Substitutions in a nanobody against a bacterial nucleotidyltransferase domain-containing protein

The target is a bacterial nucleotidyltransferase domain-containing protein, and the binder is a 126-residue nanobody. All structures and binding outcomes here are computational predictions, not measurements.

Target: MKPDSPTIAELVQRIVAVANPVRIILFGSAAREEMTPDSDLDVLVVVPEGQHRRRTAGKIYMNLIGFGTPVDVVVATEDDLQRYGDNFSLVYYPVLREGKEVYAAS

Starting design: QVQLVESGGGLVQAGGSLRLSCAVSGRTSSIDDMGWFRQAPGKEREFVAGINWRDGSSYVADSAKGRFTISRDNAKNSVYLQMDSLKPEDTALYYCAAVRITRGSSRYGYGAEYYWGQGTQVTVSS

Folding the sequences together gives this model.
């Protein structure tokens, strides 16, 4: 199954409303169109350098209350992706290659 | 466990002010963010304002910007929502919420646990 477009659009809106993402990348079963009714939405939220990863996650999860679908959030800075994006043993590697970008600033 | 109890709701005329309080008890040291949500009849629950529990930085929904202020008092384990210039469209059941960020499945991912209060009614007459 693939996630419906209104659900993804609402997810993006809720993240952008409280954070300043550069990109939002959907990954995991949603990106592979292999979702079941019990599947979480997996997202990588890329933020500008200098932003605090855990505090960004706090804002995002606060605004995901009542969203209706469980979401797993990974927060990375642009520097994280430049430094670690080619490391095949880290989460960024498959996300950057197989993920679906659902939001980009400018 | 974390328990949240709201107070301070009531009836107020348009243009008036109210201050909502949320008393927090239990394992409060594990809370990352606190916030306020509201739900009007027939509408979805919507975010109003949030605050980082540890550093006090706040963020406010566009509908409340310039009119509502969220604050905390860690000594009293409380979060407040000061609502000024109230309008009839602010009429809703207001909920306090807390988020605890948890470790996800990888060292880069996060999960969350959520806690809710029972709500306090705010009614703004025209």

Numbering is sequential along each chain, with no antibody scheme. The starting design sits on the target helix spanning R53 to N63. Binder D32 in CDR1 and D55 in CDR2 form salt bridges with target R54 and R55. In CDR3, I101 lies against the helix, and Y110 reaches from it to the strand at target V73. Framework residues F37, F47 and W116 cover the patch around target M62 and I65. Substitutions are all in the binder, and each variant is compared with the parent sequence, the best design so far.

1. Our model suggests that M34V with D55E enhances recognition of the target. Position 34 in CDR1 only grazes target M62, before and after. In CDR2, the longer E55 still lies against target R55 but loses the salt bridge, and binder Y108 leaves target L90. These contacts do not explain the gain. Both substitutions enter the parent sequence.

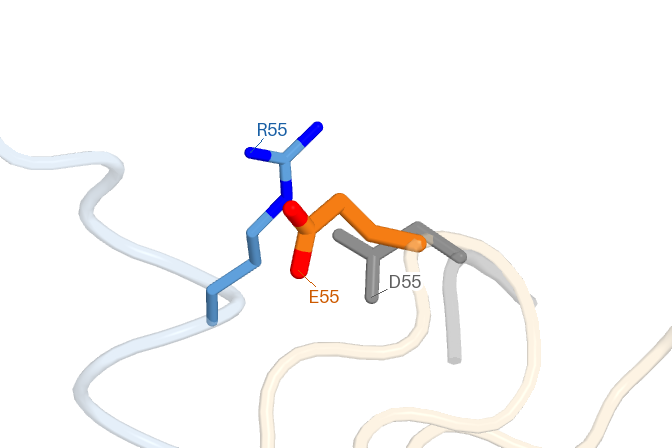
D55E beside target R55, with the old side chain gray, the new one orange and target residues blue. Dashes in these pictures mark polar contacts in a single prediction; the description keeps to bonds found in a majority of the models.

2. N52S and I101T: predicted binding deteriorates versus the parent sequence. Position 52 in CDR2 stays marginal to target R55. In CDR3, T101 adds a hydrogen bond to target R54 but gives up the isoleucine's packing on R54, A57, G58 and Y61. A small polar side chain probably covers this surface poorly. Neither change is kept.

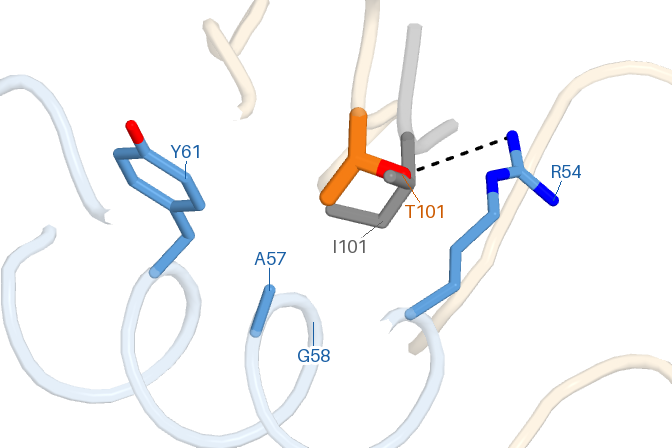
I101T with target R54, A57, G58 and Y61.

3. On the matter of D32H and Y114F, predicted binding suffers greatly. H32 trades the salt bridge with target R54 for a hydrogen bond and packing. F114 in CDR3 still rests on target Y61 and I65 but lacks the hydroxyl that bonded to the Y61 backbone. Either loss could contribute, and the parent sequence stands.

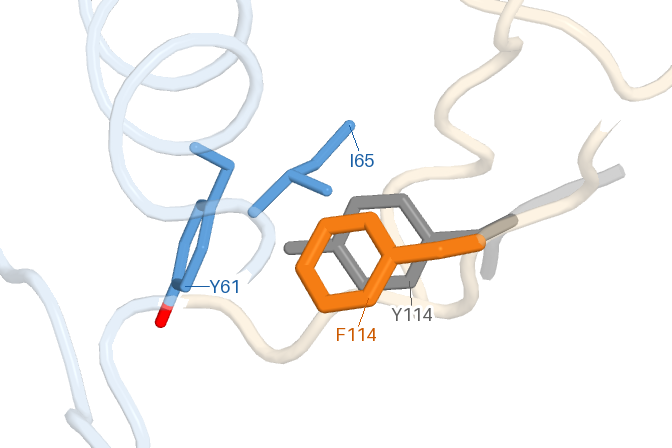
Y114F with target Y61 and I65.

4. Our model suggests that D32L with Y59T severely hinders recognition. No reliable complex emerges, so new contacts cannot be read. Leucine removes the charge paired with target R54, and threonine removes the CDR2 ring that lay on target V18 and K59. Both are discarded.

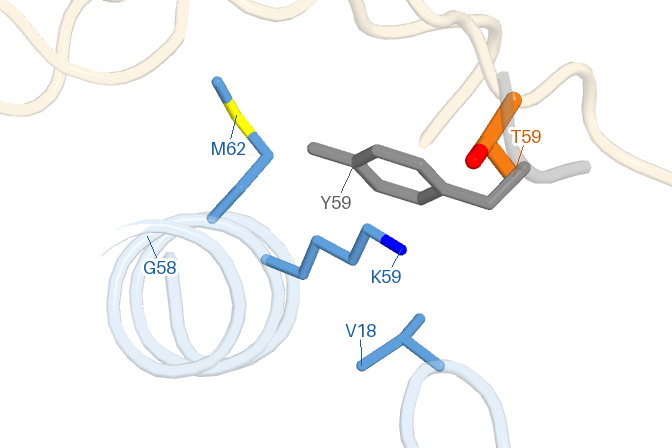
Y59T with target V18, G58, K59 and M62.

5. V34Y and Y59W: predicted binding falls far below that of the parent sequence. Y34 still only brushes target M62, while W59 keeps target V18 and K59 and adds M62. Elsewhere, binder D32 loses its salt bridge and I101 leaves target A57. The added bulk may shift neighbouring loops, and the variant is dropped.

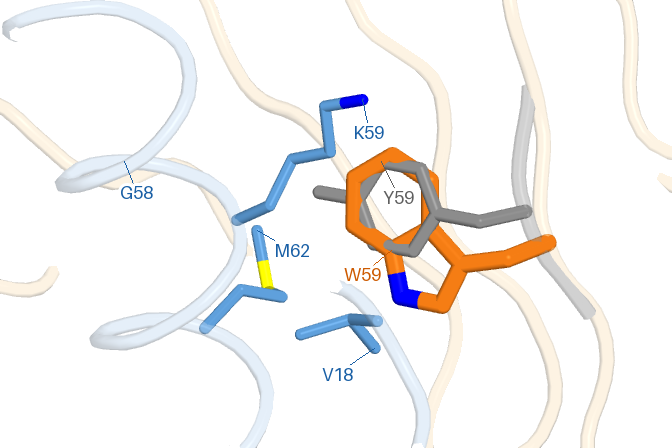
Y59W with target V18, G58, K59 and M62.

6. For D33L and R107N, predicted binding suffers badly, and the model cannot place the binder with confidence. D33 in CDR1 had packed on target G58, where a branched leucine may be hard to fit. R107 in CDR3 had no consistent contact, though it could help shape its loop. Neither is retained.

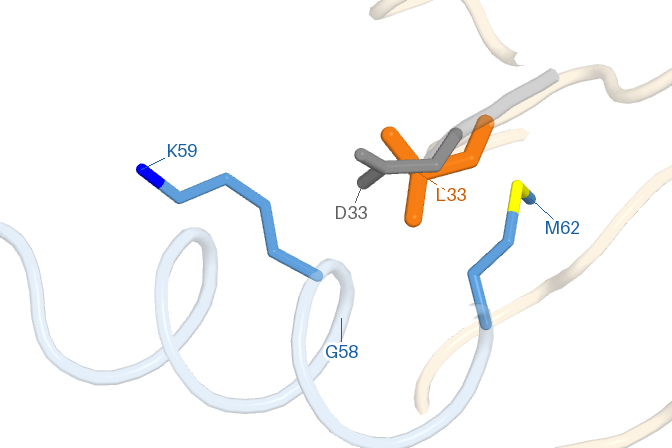
D33L with target G58, K59 and M62.

7. Our model suggests that D32T with Y114F strongly hinders recognition. Short, neutral T32 hardly reaches target R54 and G58, and the salt bridge is gone. F114 again keeps its packing without the hydrogen bond to target Y61. As in variant 3, the two losses cannot be separated. The parent sequence is unchanged.

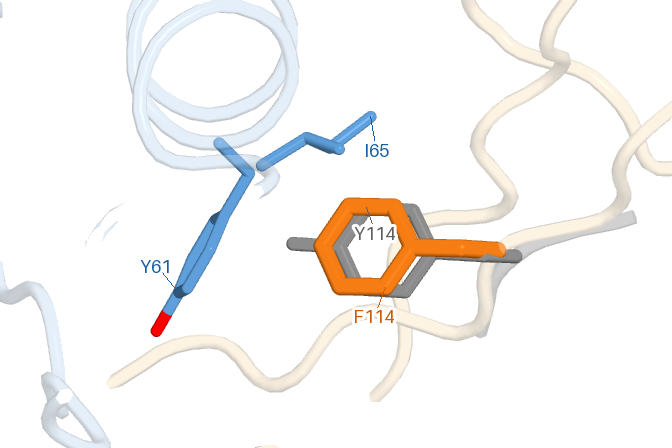
Y114F beside target Y61 and I65.

8. D32N and G109K: predicted binding declines from the parent sequence. K109 in CDR3, replacing a glycine with little contact, packs on target D72 and V74 and forms a salt bridge with D72. N32 resembles aspartate in shape but has no charge and only skims target R54. The new ion pair may not repay the lost one, and both changes are set aside.

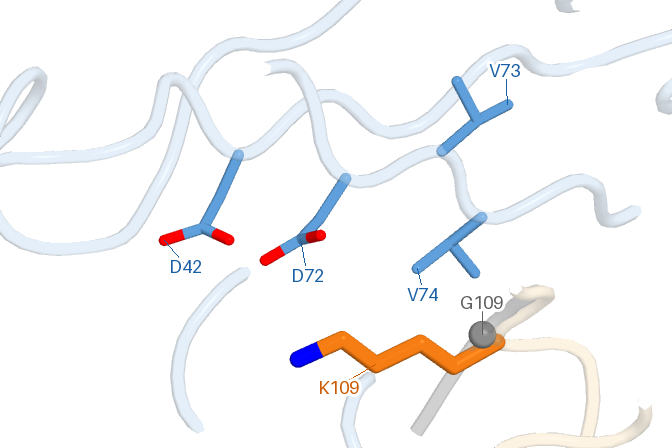
G109K with target D42, D72, V73 and V74.

9. With Y59K and Y110Q, predicted binding suffers heavily, and no dependable pose is found. Y59 had lain against target K59, which a lysine might repel. Y110 had packed on target R53, R54 and A57, with backbone hydrogen bonds to Y61 and V73. Losing both rings plausibly removes too much packing, and the parent sequence stays.

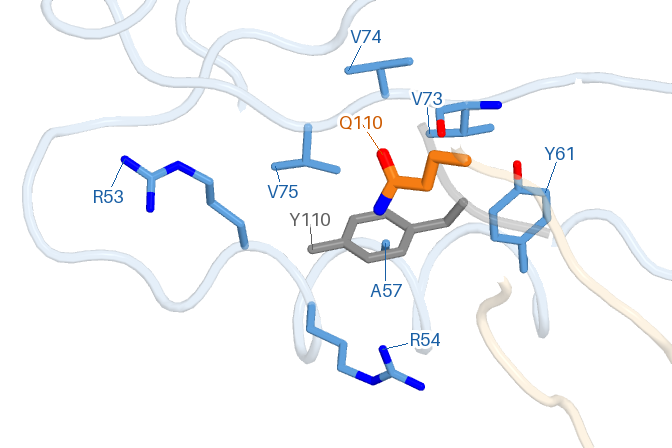
Y110Q with target R53, R54, A57, Y61, V73, V74 and V75.

10. Our model suggests that R54Q with I101L enhances recognition. Binder R54 in CDR2 had sat close to target R54, positive against positive, whereas neutral Q54 makes no lasting contact. L101 preserves the packing on target R54, A57, G58 and Y61, though not the backbone hydrogen bond. Binder S105 gains a hydrogen bond to target D72. Relief of repulsion is a plausible cause, but it is not isolated. Both substitutions are carried forward.

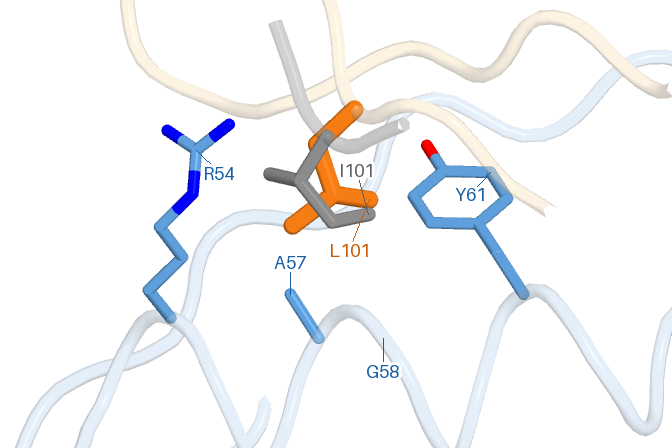
I101L with target R54, A57, G58 and Y61.

11. Y59M and Y110H: predicted binding deteriorates sharply. M59 holds target V18 and K59 but loses M62, which the tyrosine reaches in this parent sequence. H110 keeps only the backbone hydrogen bond to target Y61, losing the R54 and A57 packing and the backbone pairing with V73. The smaller, more polar ring seems to seat CDR3 less well. Neither is adopted.

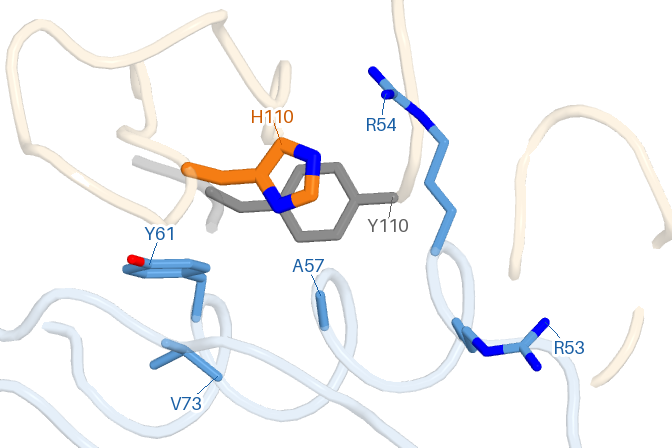
Y110H with target R53, R54, A57, Y61 and V73.

12. As for L101G and S106G, predicted binding suffers greatly, with no trustworthy pose. Glycine removes the side chain that covered the target helix from R54 to Y61, while S106 had merely grazed target D72. Two new glycines may also make CDR3 too flexible. The variant is dropped.

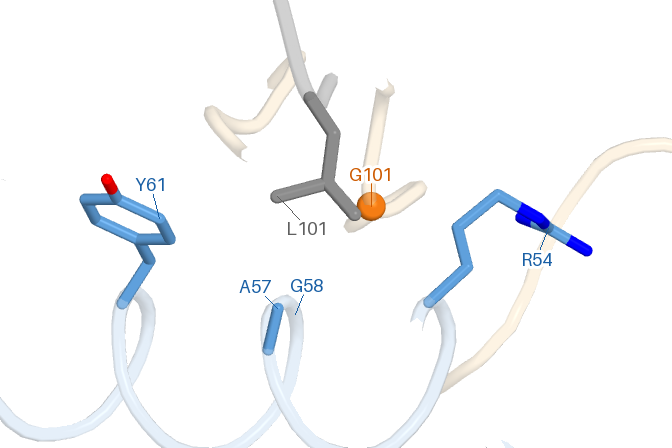
L101G with target R54, A57, G58 and Y61.

13. Our model suggests that S105R with Y114V enhances recognition. S105 in CDR3 had hydrogen-bonded to target D72. The long, positive R105 keeps the backbone bond and forms salt bridges with target D40, D42 and D72, a likely source of the gain. V114 retains target I65 but loses Y61, so the tyrosine's hydrogen bond appears dispensable here. Both join the parent sequence.

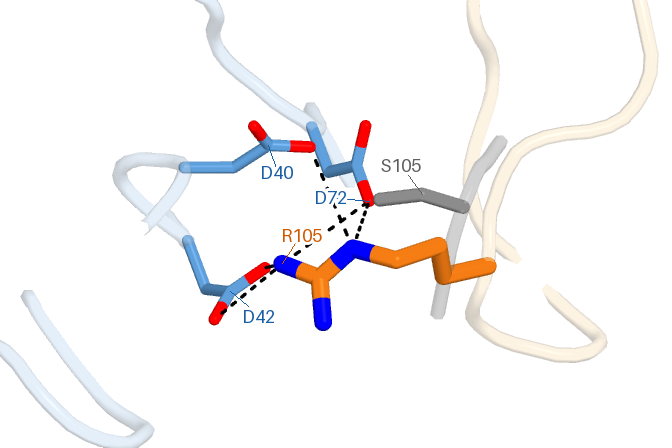
S105R with target D40, D42 and D72.

14. D32N and G35S: predicted binding drops far below the parent sequence, and the pose is unresolved. N32 removes the charge facing target R54. S35 adds a side chain in CDR1 where glycine just touched target M62, possibly crowding that spot. Neither is kept.

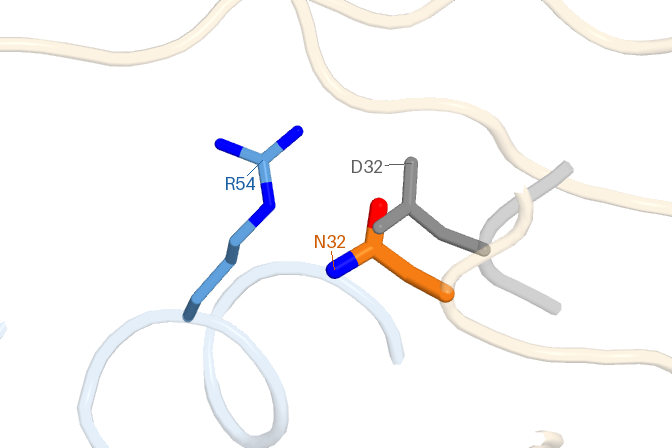
D32N with target R54.

15. On the matter of Y59Q and L101F, predicted binding suffers severely, and no confident placement results. Glutamine replaces the ring on target V18, K59 and M62 with a flexible polar chain. Phenylalanine may be too bulky for the leucine's place over target A57 and G58. The parent sequence stands.

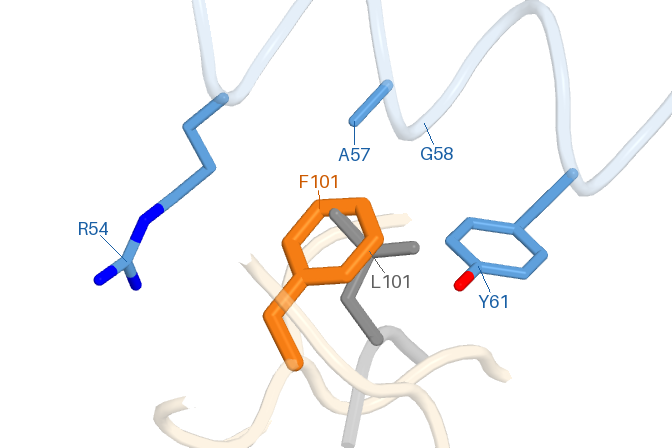
L101F with target R54, A57, G58 and Y61.

16. Our model suggests that L101M with S106L hinders recognition. M101 covers the same helix residues as leucine and adds a backbone hydrogen bond to target R54. L106, replacing a serine with little contact, packs on target F27 and D42. However, binder R105 loses its backbone bond to target D72, and Y108 leaves target V91, hinting that the loop is displaced. Both are discarded.

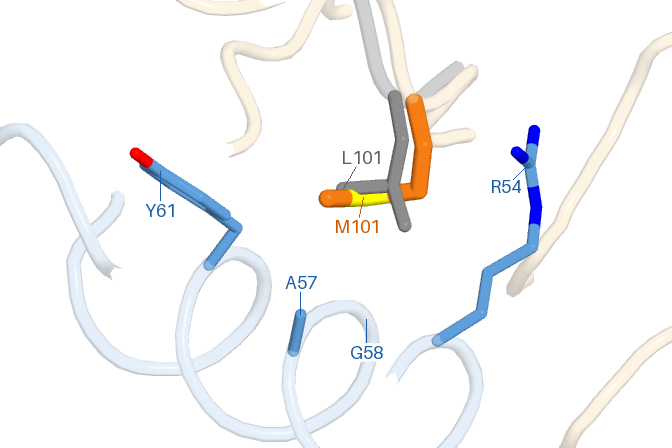
L101M with target R54, A57, G58 and Y61.

17. V99I and Y110F: predicted binding holds about steady. The larger I99 in CDR3 extends from target M62 to G58 and Y61, without evident benefit. F110 keeps the tyrosine's packing on target R54, A57 and Y61 and both backbone hydrogen bonds, suggesting that the ring matters more than the hydroxyl. The parent sequence is retained.

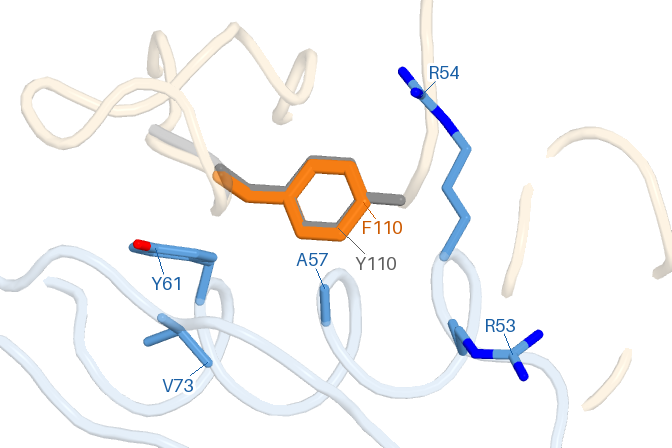
Y110F with target R53, R54, A57, Y61 and V73.

18. For Y59D and R105H, predicted binding suffers greatly. D59 only brushes target V18 and loses K59 and M62. H105, shorter than arginine and mostly neutral, hydrogen-bonds to and packs on target D72 but forms none of the salt bridges. Both sites lose contacts, and neither change is adopted.

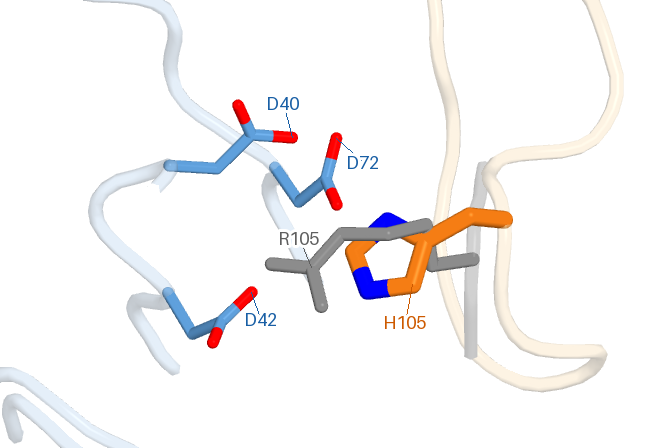
R105H with target D40, D42 and D72.

19. Our model suggests that D32L with Y110F hinders recognition. L32 packs on target R54, G58 and Y61 in place of the salt bridge. F110 now keeps only its backbone bond to target Y61, and binder E55, Y59 and L101 each lose a contact. Since Y110F is tolerated in variant 17, D32L is the likelier cause. The variant is dropped.

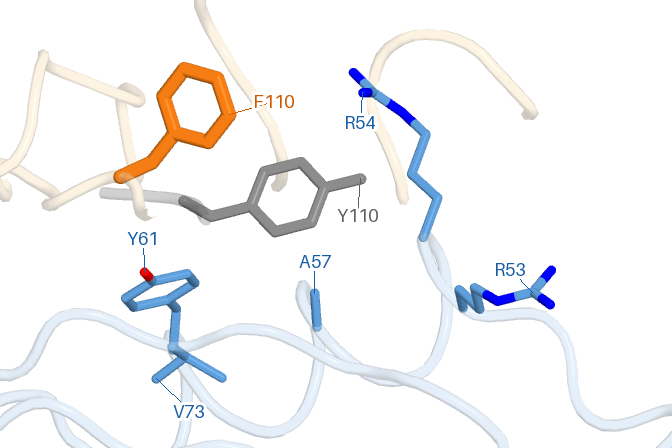
Y110F beside target R53, R54, A57, Y61 and V73.

The best design is variant 13, which carries M34V, R54Q, D55E, I101L, S105R and Y114V. Its interface is confidently modelled, and it is predicted to bind far better than the starting design.

Final design: QVQLVESGGGLVQAGGSLRLSCAVSGRTSSIDDVGWFRQAPGKEREFVAGINWQEGSSYVADSAKGRFTISRDNAKNSVYLQMDSLKPEDTALYYCAAVRLTRGRSRYGYGAEVYWGQGTQVTVSS

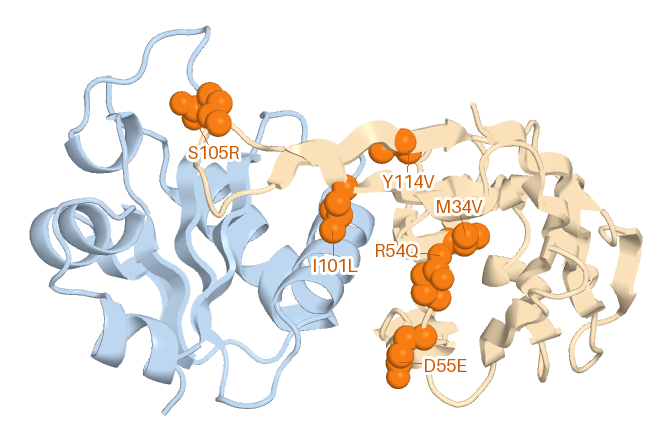
The final complex, with the target pale blue, the binder pale orange and side chains that differ from the start as orange spheres.

The predictions favor matching charge at two target sites, although all the evidence comes from paired substitutions. Target R54 suits an aspartate at binder position 32, and every variant that replaces it fares worse. Nearby, neutral glutamine at binder position 54 appears preferable to arginine. The acidic cluster of target D40, D42 and D72 suits a long cation, supplied by binder R105.

Along the helix, the predictions favor well-fitted packing. Binder position 101 does best with leucine or isoleucine over target A57 and G58. Position 59 favors tyrosine against target V18, K59 and M62, with every replacement appearing in a much poorer variant. Position 110 favors tyrosine, or possibly phenylalanine, with its backbone paired to target V73. Binder F37, F47, V99, V114 and W116 provide hydrophobic cover for target M62 and I65.

The predictions argue against removing the charge at binder position 32 or 105, placing tiny, polar or aromatic residues at 101, and putting glutamine or histidine at 110. Added contacts offer no assurance when established ones are lost along the way.